The target was the twitching motility protein PilT.

Target sequence: MVIVALDTNALMVPVELEIRIFEELELLLPSPEFVIPEPVLQELSSLKHGKGVASRAARVGLDLAKMRCKIIKTENAAADESFLELSYTSQIDYVVTNDLSLRDRLLGTGIPVVGVRGQNTLHIMEP

Starting minibinder sequence: NKEEAFLKIKEIASNFKRELKKLGNAEFLYVIVERSEDDDYVTWNITFYYLYDGKPKSSKAALRFRKKQ

Backbone model:
Amino acid sequence: MVIVALDTNALMVPVELEIRIFEELELLLPSPEFVIPEPVLQELSSLKHGKGVASRAARVGLDLAKMRCKIIKTENAAADESFLELSYTSQIDYVVTNDLSLRDRLLGTGIPVVGVRGQNTLHIMEP
Amino acid sequence: NKEEAFLKIKEIASNFKRELKKLGNAEFLYVIVERSEDDDYVTWNITFYYLYDGKPKSSKAALRFRKKQ
């Protein structure tokens, strides 16, 4: 069993790329359990109030977070910093993100990162 | 199964890093792991990225498991 944290954009992937992110993660990783830090929940809540595709993706992402993820409180209120906090405190094993800056910082803490590459497939990058 | 694959991937990666260190002019960067599946097999594709004499290089391995049995 591994603990997998998803960033805001990863939760919006099912609408934007038509990928079943949780089902694909279950194929890729050994017995994943999904979590999100509370700042990510707040970001989704904020994005859902707009118009267009991004707002619809955020609404779906928020519903998926409530159905599939545990919410973890963090001391940091910023989403990126909350992932780093969870890594440093050994509460997560993987982070799902395509944000290159967050990815590089997380790899620097010694944990692998899952991203979407090329042909809309999930790939694990391990330091 | 996935647990067996991850143990083997960890072993392969550890061995690769050890062999690179012996070269003296190589530096491990990261590994990319990717899963694919057809009707008969699950395949785990592994790509090692490293520097050799300061130049980027890659090397590939694969683990393949039969689905039926």
């Amino acid at each position: 069993m591994v603990i997998v944290a998803l960033d805001t954009n990863a939760l919006m992937v099912p609408v934007e790329l038509e990928i079943r992110i949780f089902e694909e993660l279950e194929l890729l990783l050994p017995s994943p359990e999904f979590v999100i830090p509370e700042p990510v929940l707040q970001e989704l809540s904020s994005l859902k109030h707009g118009k267009g595709v991004a707002s619809r993706a955020a609404r779906v992402g928020l519903d998926l977070a409530k159905m599939r993820c545990k919410i973890i409180k963090t001391e940091n209120a910023a989403a990126d910093e909350s992932f780093l906090e969870l890594s440093y405190t050994s509460q997560i094993d993987y982070v799902v993100t395509n944000d290159l800056s967050l990815r590089d910082r997380l790899l620097g803490t010694g944990i692998p990162v899952v991203g979407v590459r090329g042909q809309n497939t999930l790939h694990i990058m391990e330091p | 199964n996935k647990e067996e694959a991850f143990l083997k991937i960890k072993e392969i990666a550890s061995n690769f890093k050890r062999e690179l260190k012996k070269l003296g002019n190589a530096e491990f960067l990261y590994v990319i792991v990717e899963r694919s599946e057809d009707d008969d097999y699950v395949t785990w594709n592994i790509t090692f990225y490293y520097l050799y004499d300061g130049k980027p290089k890659s090397s590939k391995a694969a683990l393949r498991f039969r689905k039926k049995q």

All structures and effects on binding described here were computed from models of the complex, not measured.

## R35K in the first strand

For this binder, R35K was predicted to hinder binding severely. Binder R35 had rested against target L27 and L28 and donated a hydrogen bond to the L27 backbone. With lysine in its place, the binder could not be positioned reliably on the target. Because the positive charge was retained, arginine's reach or its flat guanidinium group probably mattered. The starting design remained the baseline.

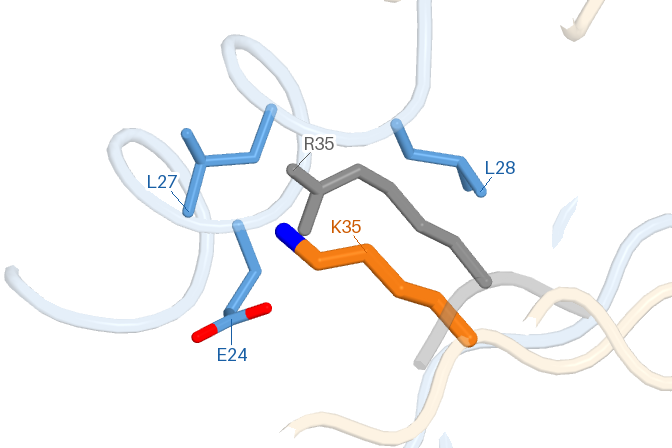
R35K beside target E24, L27 and L28, with the old side chain in gray, the new one in orange and target residues in blue. Here and below, any dashes link polar atoms that lie close in one sampled model; the text counts only contacts that most of the models share.

## V31A in the first strand

In the V31A mutant, the predicted association with the target was stronger than in the baseline. Valine had leaned on target E126 while the backbones of the two residues formed a hydrogen bond. Alanine gave up the packing and kept the bond, suggesting that a smaller side chain let the backbones pair more comfortably. V31A was carried forward.

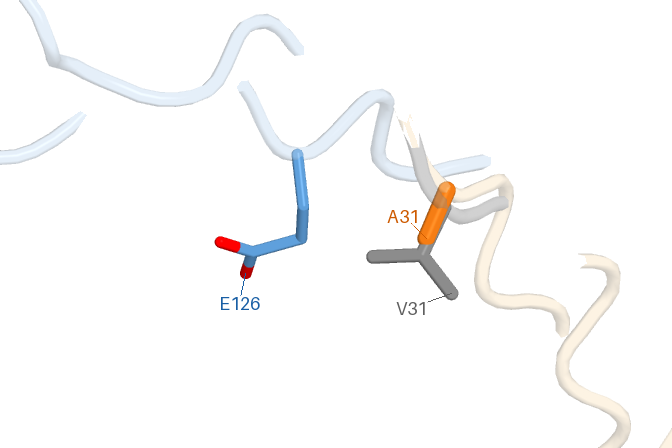
The binder's V31A mutation next to target E126.

## L29Q in the first strand

L29Q was computed to be neutral for binding. Binder L29 had only grazed target P127, and glutamine did the same. With so little contact at stake, exchanging a hydrophobic side chain for a polar one apparently mattered little. The mutation was not kept.

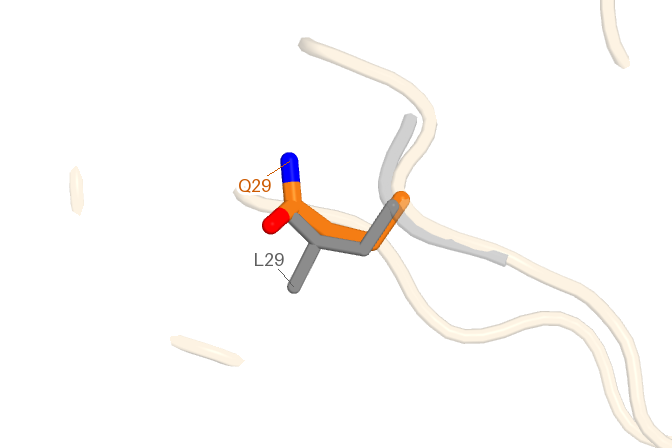
L29Q on the binder, with no target residue near enough to be drawn.

## K2Y in the first helix

For the K2Y mutant, the predicted strength of binding shrank. Binder K2 had hydrogen-bonded to the backbone of target E26 and L29 and lain against L29 and P30. Tyrosine spread along target L27 through P30 and bonded to the L28 backbone instead, while binder F6 lost contact with target L29 and I124. The bulky ring may have found room at its neighbor's expense, and the baseline stood.

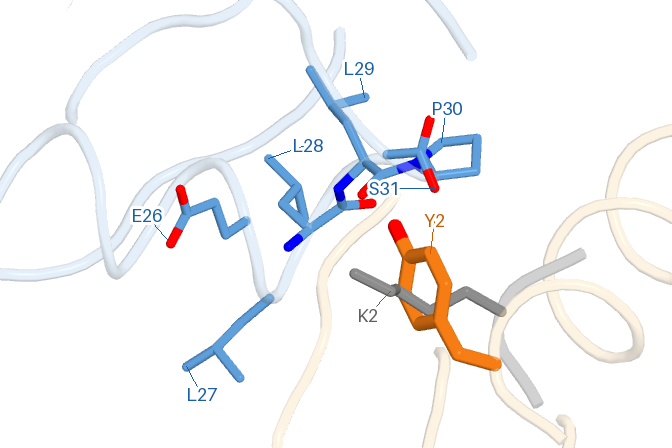
K2Y alongside the target segment from E26 to S31.

## Y30R in the first strand

For this binder, Y30R greatly hindered modelled binding. Binder Y30 had lain against target M125, whereas the arginine mutant yielded no trustworthy arrangement of the complex. Aromatic rings associate well with methionine's polarizable sulfur, and a flexible, charged side chain was presumably a poor substitute. Tyrosine was retained.

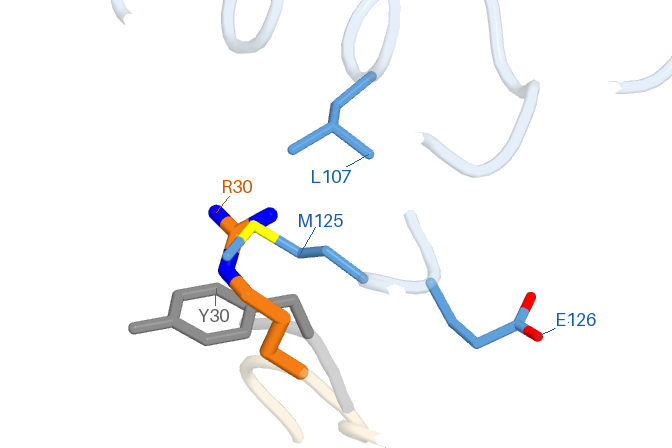
Y30R with target L107, M125 and E126.

## A13I in the first helix

The A13I mutant was predicted to hold the target more strongly than the baseline did. Binder A13 had made no consistent contact, but isoleucine reached target E126, and binder K2 gained a hydrogen bond to the backbone of target L27. The larger side chain plausibly filled a gap beside the glutamate, whose methylene groups offer nonpolar surface despite its charge. A13I joined V31A in the baseline.

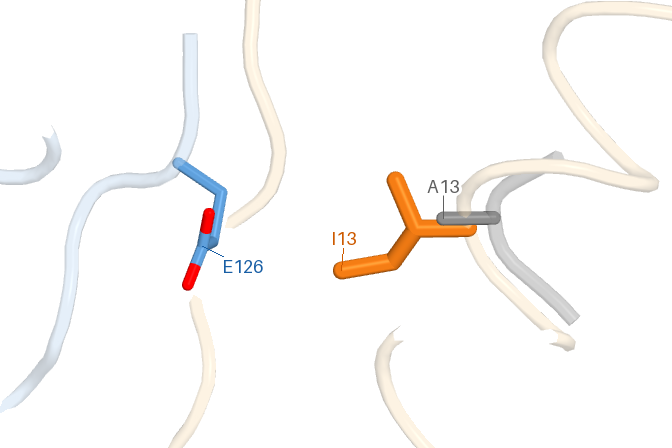
The binder's A13I mutation and target E126.

## E3D in the first helix

E3D was neutral for predicted binding. Binder E3 had brushed target M1, P30 and S31, and the shorter aspartate brushed only P30. The hydrogen bond from binder K2 to the target L27 backbone also disappeared, which suggested that neither it nor these glancing contacts contributed much. The baseline kept E3.

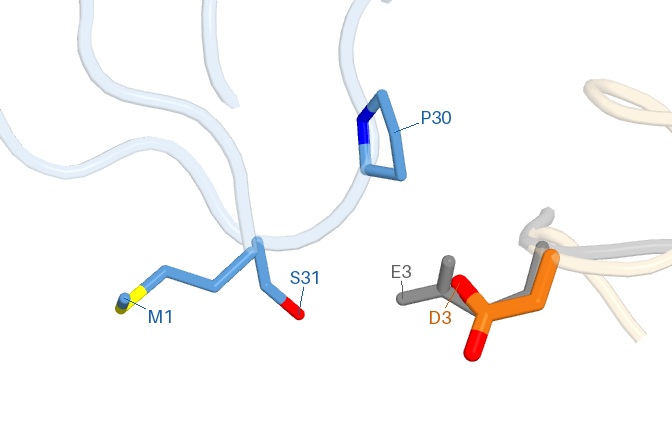
E3D near target M1, P30 and S31.

## F6T in the first helix

For the F6T mutant, the computed strength of binding persisted. Binder F6 had contacted target L28, L29, P30 and I124, of which threonine retained only P30. Binder K2 lost its bond to the target L27 backbone and its packing against L29, while binder E3 settled onto target P30. Either that new contact compensated, or the ring mattered less than its broad footprint implied. F6T was not adopted.

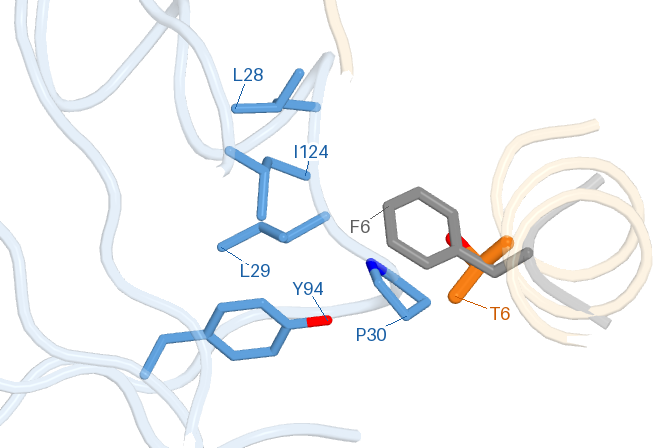
F6T among target L28, L29, P30, Y94 and I124.

## F6L in the first helix

For this binder, F6L was predicted to be binding-neutral. Leucine preserved the contacts with target L29 and P30 but not those with L28 and I124, and binder E3 again met P30. Binder K2 lost its bond to target L27, and binder V33 its packing against target I124. As with threonine, an aromatic ring seemed dispensable here. The baseline was unchanged.

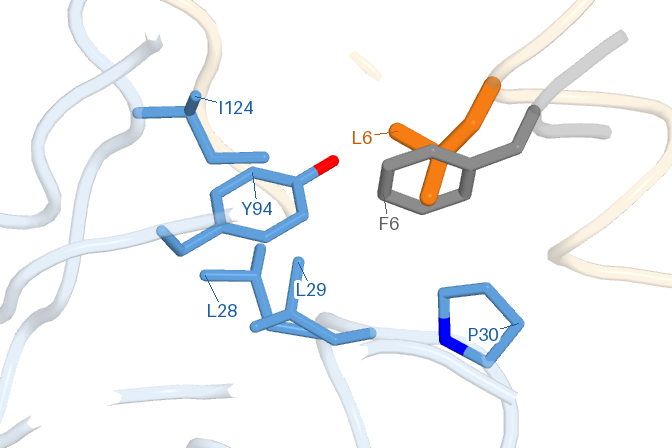
F6L with target L28, L29, P30, Y94 and I124.

## R35V in the first strand

In the R35V mutant, the modelled association was weaker than in the baseline. Valine still touched target L28 but lost both the packing against L27 and the hydrogen bond to its backbone. A short, branched residue suits a strand, yet it apparently replaced only part of what arginine supplied at the end of this target helix. R35 stayed.

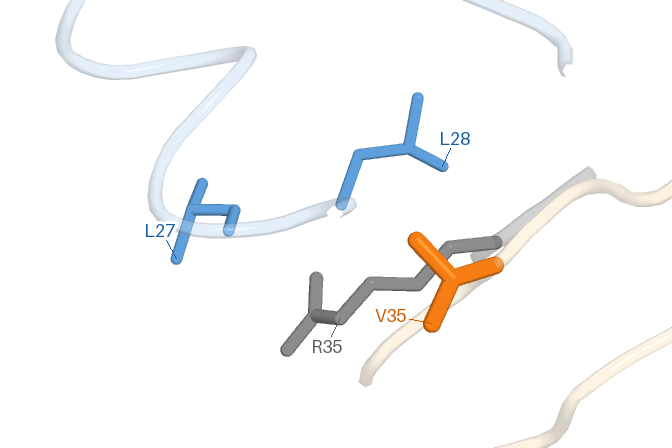
R35V beside target L27 and L28.

## A31N in the first strand

A31N was predicted to be unfavorable for binding. Asparagine kept the backbone pairing with target E126 and added both packing and a further hydrogen bond to that residue. Elsewhere, binder K2 lost its bond to target L27 and its contacts with target L29 and P30. Since valine and asparagine both touched E126 more and fared worse than alanine, bulk here probably disturbed the overall fit. A31 was retained.

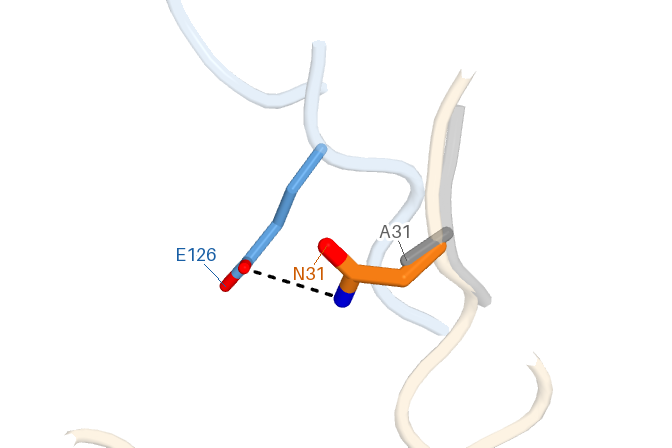
The binder's A31N mutation beside target E126.

## I32H in the first strand

For the I32H mutant, the expected strength of binding shrank sharply. Histidine lay against target H123 and M125 just as isoleucine had, so the contacts did not explain the loss. One possibility was that a polar ring paid a price for shedding water where an aliphatic side chain did not. The baseline kept I32.

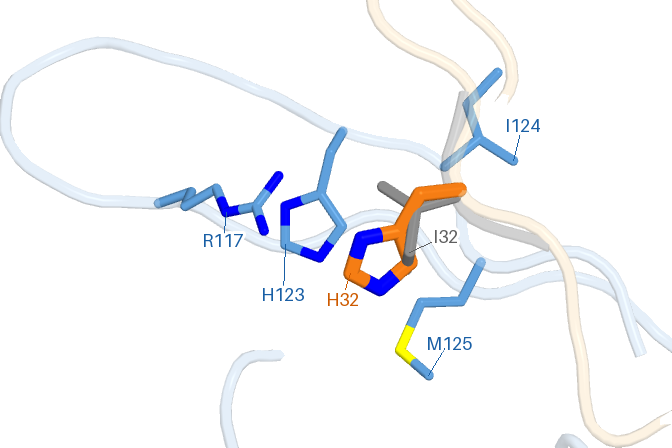
I32H with target R117, H123, I124 and M125.

## K2V in the first helix

For this binder, K2V helped predicted binding. Valine kept lysine's packing against target L27, L29 and P30 while giving up its hydrogen bonds to the target backbone. Binder F6 gained contacts with target V2 and Y94, binder K10 formed a hydrogen bond to Y94, and binder F6 and V33 ceased to pack against target I124. A compact nonpolar residue may have suited this leucine and proline surface better than lysine or tyrosine, although the surrounding shifts could also have contributed. K2V entered the baseline.

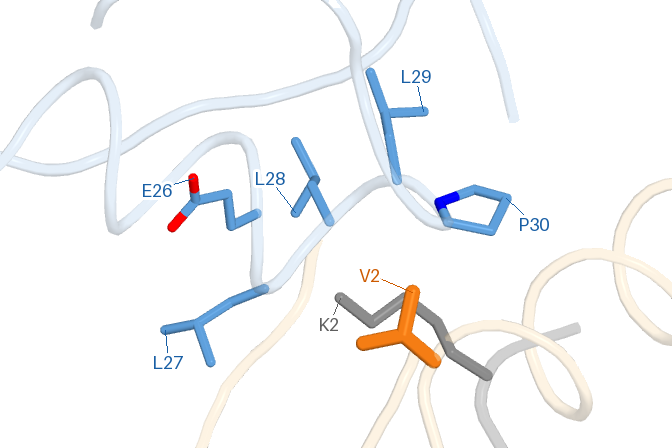
K2V alongside target E26, L27, L28, L29 and P30.

## F6M in the first helix

In the F6M mutant, the computed association was about as strong as in the baseline. Binder F6 by then touched target V2, P30 and Y94. Methionine touched P30 and I124, and binder V33 regained its packing against target I124. The position again seemed able to trade one set of contacts for another at little cost. F6M was not carried forward.

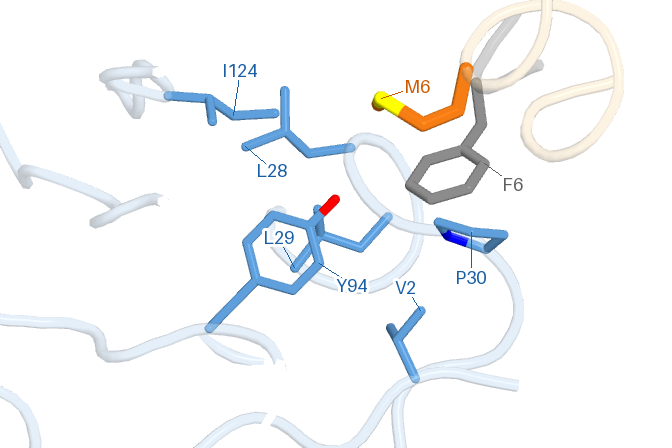
F6M among target V2, L28, L29, P30, Y94 and I124.

## W44A in the second strand

W44A was unfavorable for modelled binding. Binder W44 had covered target L28, whereas alanine made no lasting contact. Binder V2 also lost target P30, and binder F6 lost target V2. The large indole therefore may have both shielded the leucine and helped to seat the binder's helix. Tryptophan was retained.

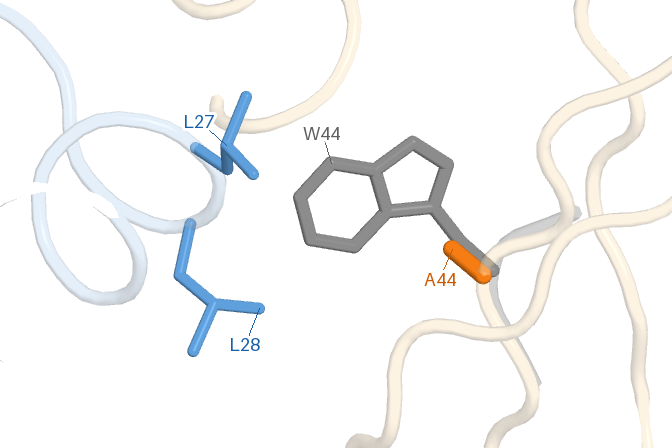
W44A near target L27 and L28.

## S59D in the third strand

For the S59D mutant, the predicted strength of binding held steady. Neither serine nor aspartate engaged the target consistently. The hydrogen bond between binder K10 and target Y94 was lost without evident penalty, suggesting that it was not essential. The baseline stayed as it was.

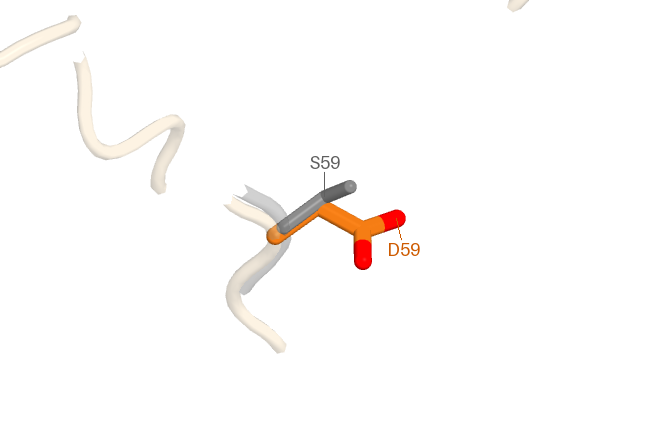
S59D on the binder, with no target residue close enough to appear.

## R35E in the first strand

For this binder, R35E was predicted to hinder binding greatly. In this baseline, binder R35 simply rested against target L27, and glutamate lost that contact without forming another. Backbone carbonyls at the C-terminal end of a helix generally disfavor a nearby negative charge. Charge alone could not account for this position, however, since lysine had also fared very poorly, so arginine's length and shape probably counted too. The mutation was discarded.

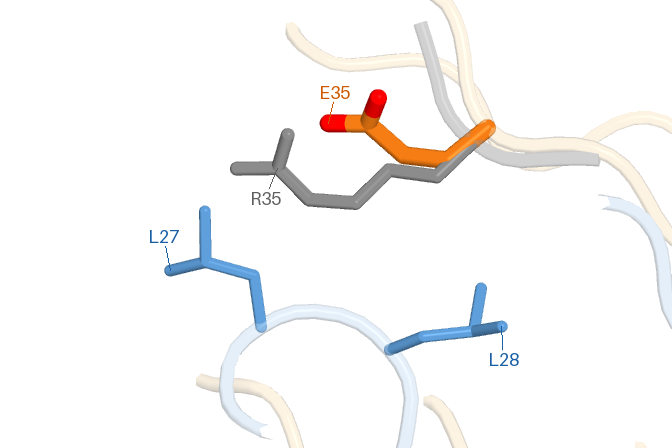
R35E beside target L27 and L28.

## The resulting design

The best design carried K2V, A13I and V31A, and its predicted binding was far better than that of the starting sequence.

Final sequence: NVEEAFLKIKEIISNFKRELKKLGNAEFLYAIVERSEDDDYVTWNITFYYLYDGKPKSSKAALRFRKKQ

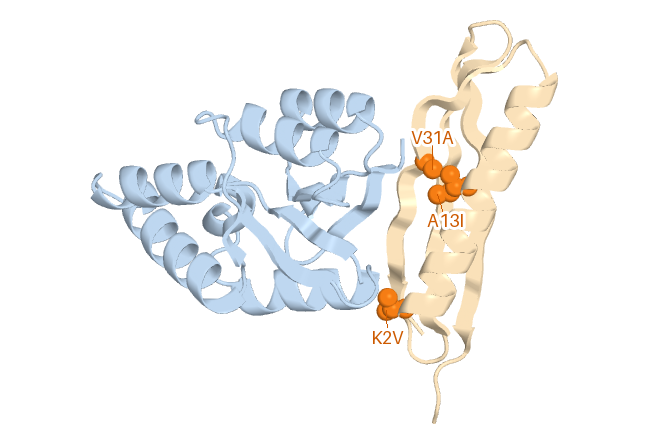
The whole final complex, with the target in pale blue, the binder in pale orange and the side chains that differ from the start as orange spheres.

## What the predictions favored

The final interface was modelled with confidence and centered on the binder's first strand, where A31 and V33 paired backbone to backbone with target E126 and I124. Along that strand, the predictions favored a small residue at position 31, an aromatic one at 30 against target M125, and an aliphatic one at 32 against target H123 and M125. Binder F28 and K17 met target P127, and binder E34 and K10 formed salt bridges with target R117 and E126, respectively, but these binder positions were never mutated.

Around target L27 to P30, the predictions favored arginine at binder position 35, a large hydrophobic ring at 44 and a compact nonpolar residue at 2. Farther along the binder's helix, position 13 benefited from a hydrophobic side chain long enough to reach target E126. Binder position 6 accepted threonine, leucine and methionine, and the peripheral positions 3, 29 and 59 each tolerated the substitution tried.

The changes to avoid, by these predictions, were lysine, valine or glutamate at binder position 35, arginine at 30, histidine at 32, added bulk at 31, tyrosine at 2 and truncation of W44. Extra hydrogen bonds were no dependable guide to improvement. The models favored an uncrowded backbone pairing, flanked by nonpolar side chains sized to the target's surface.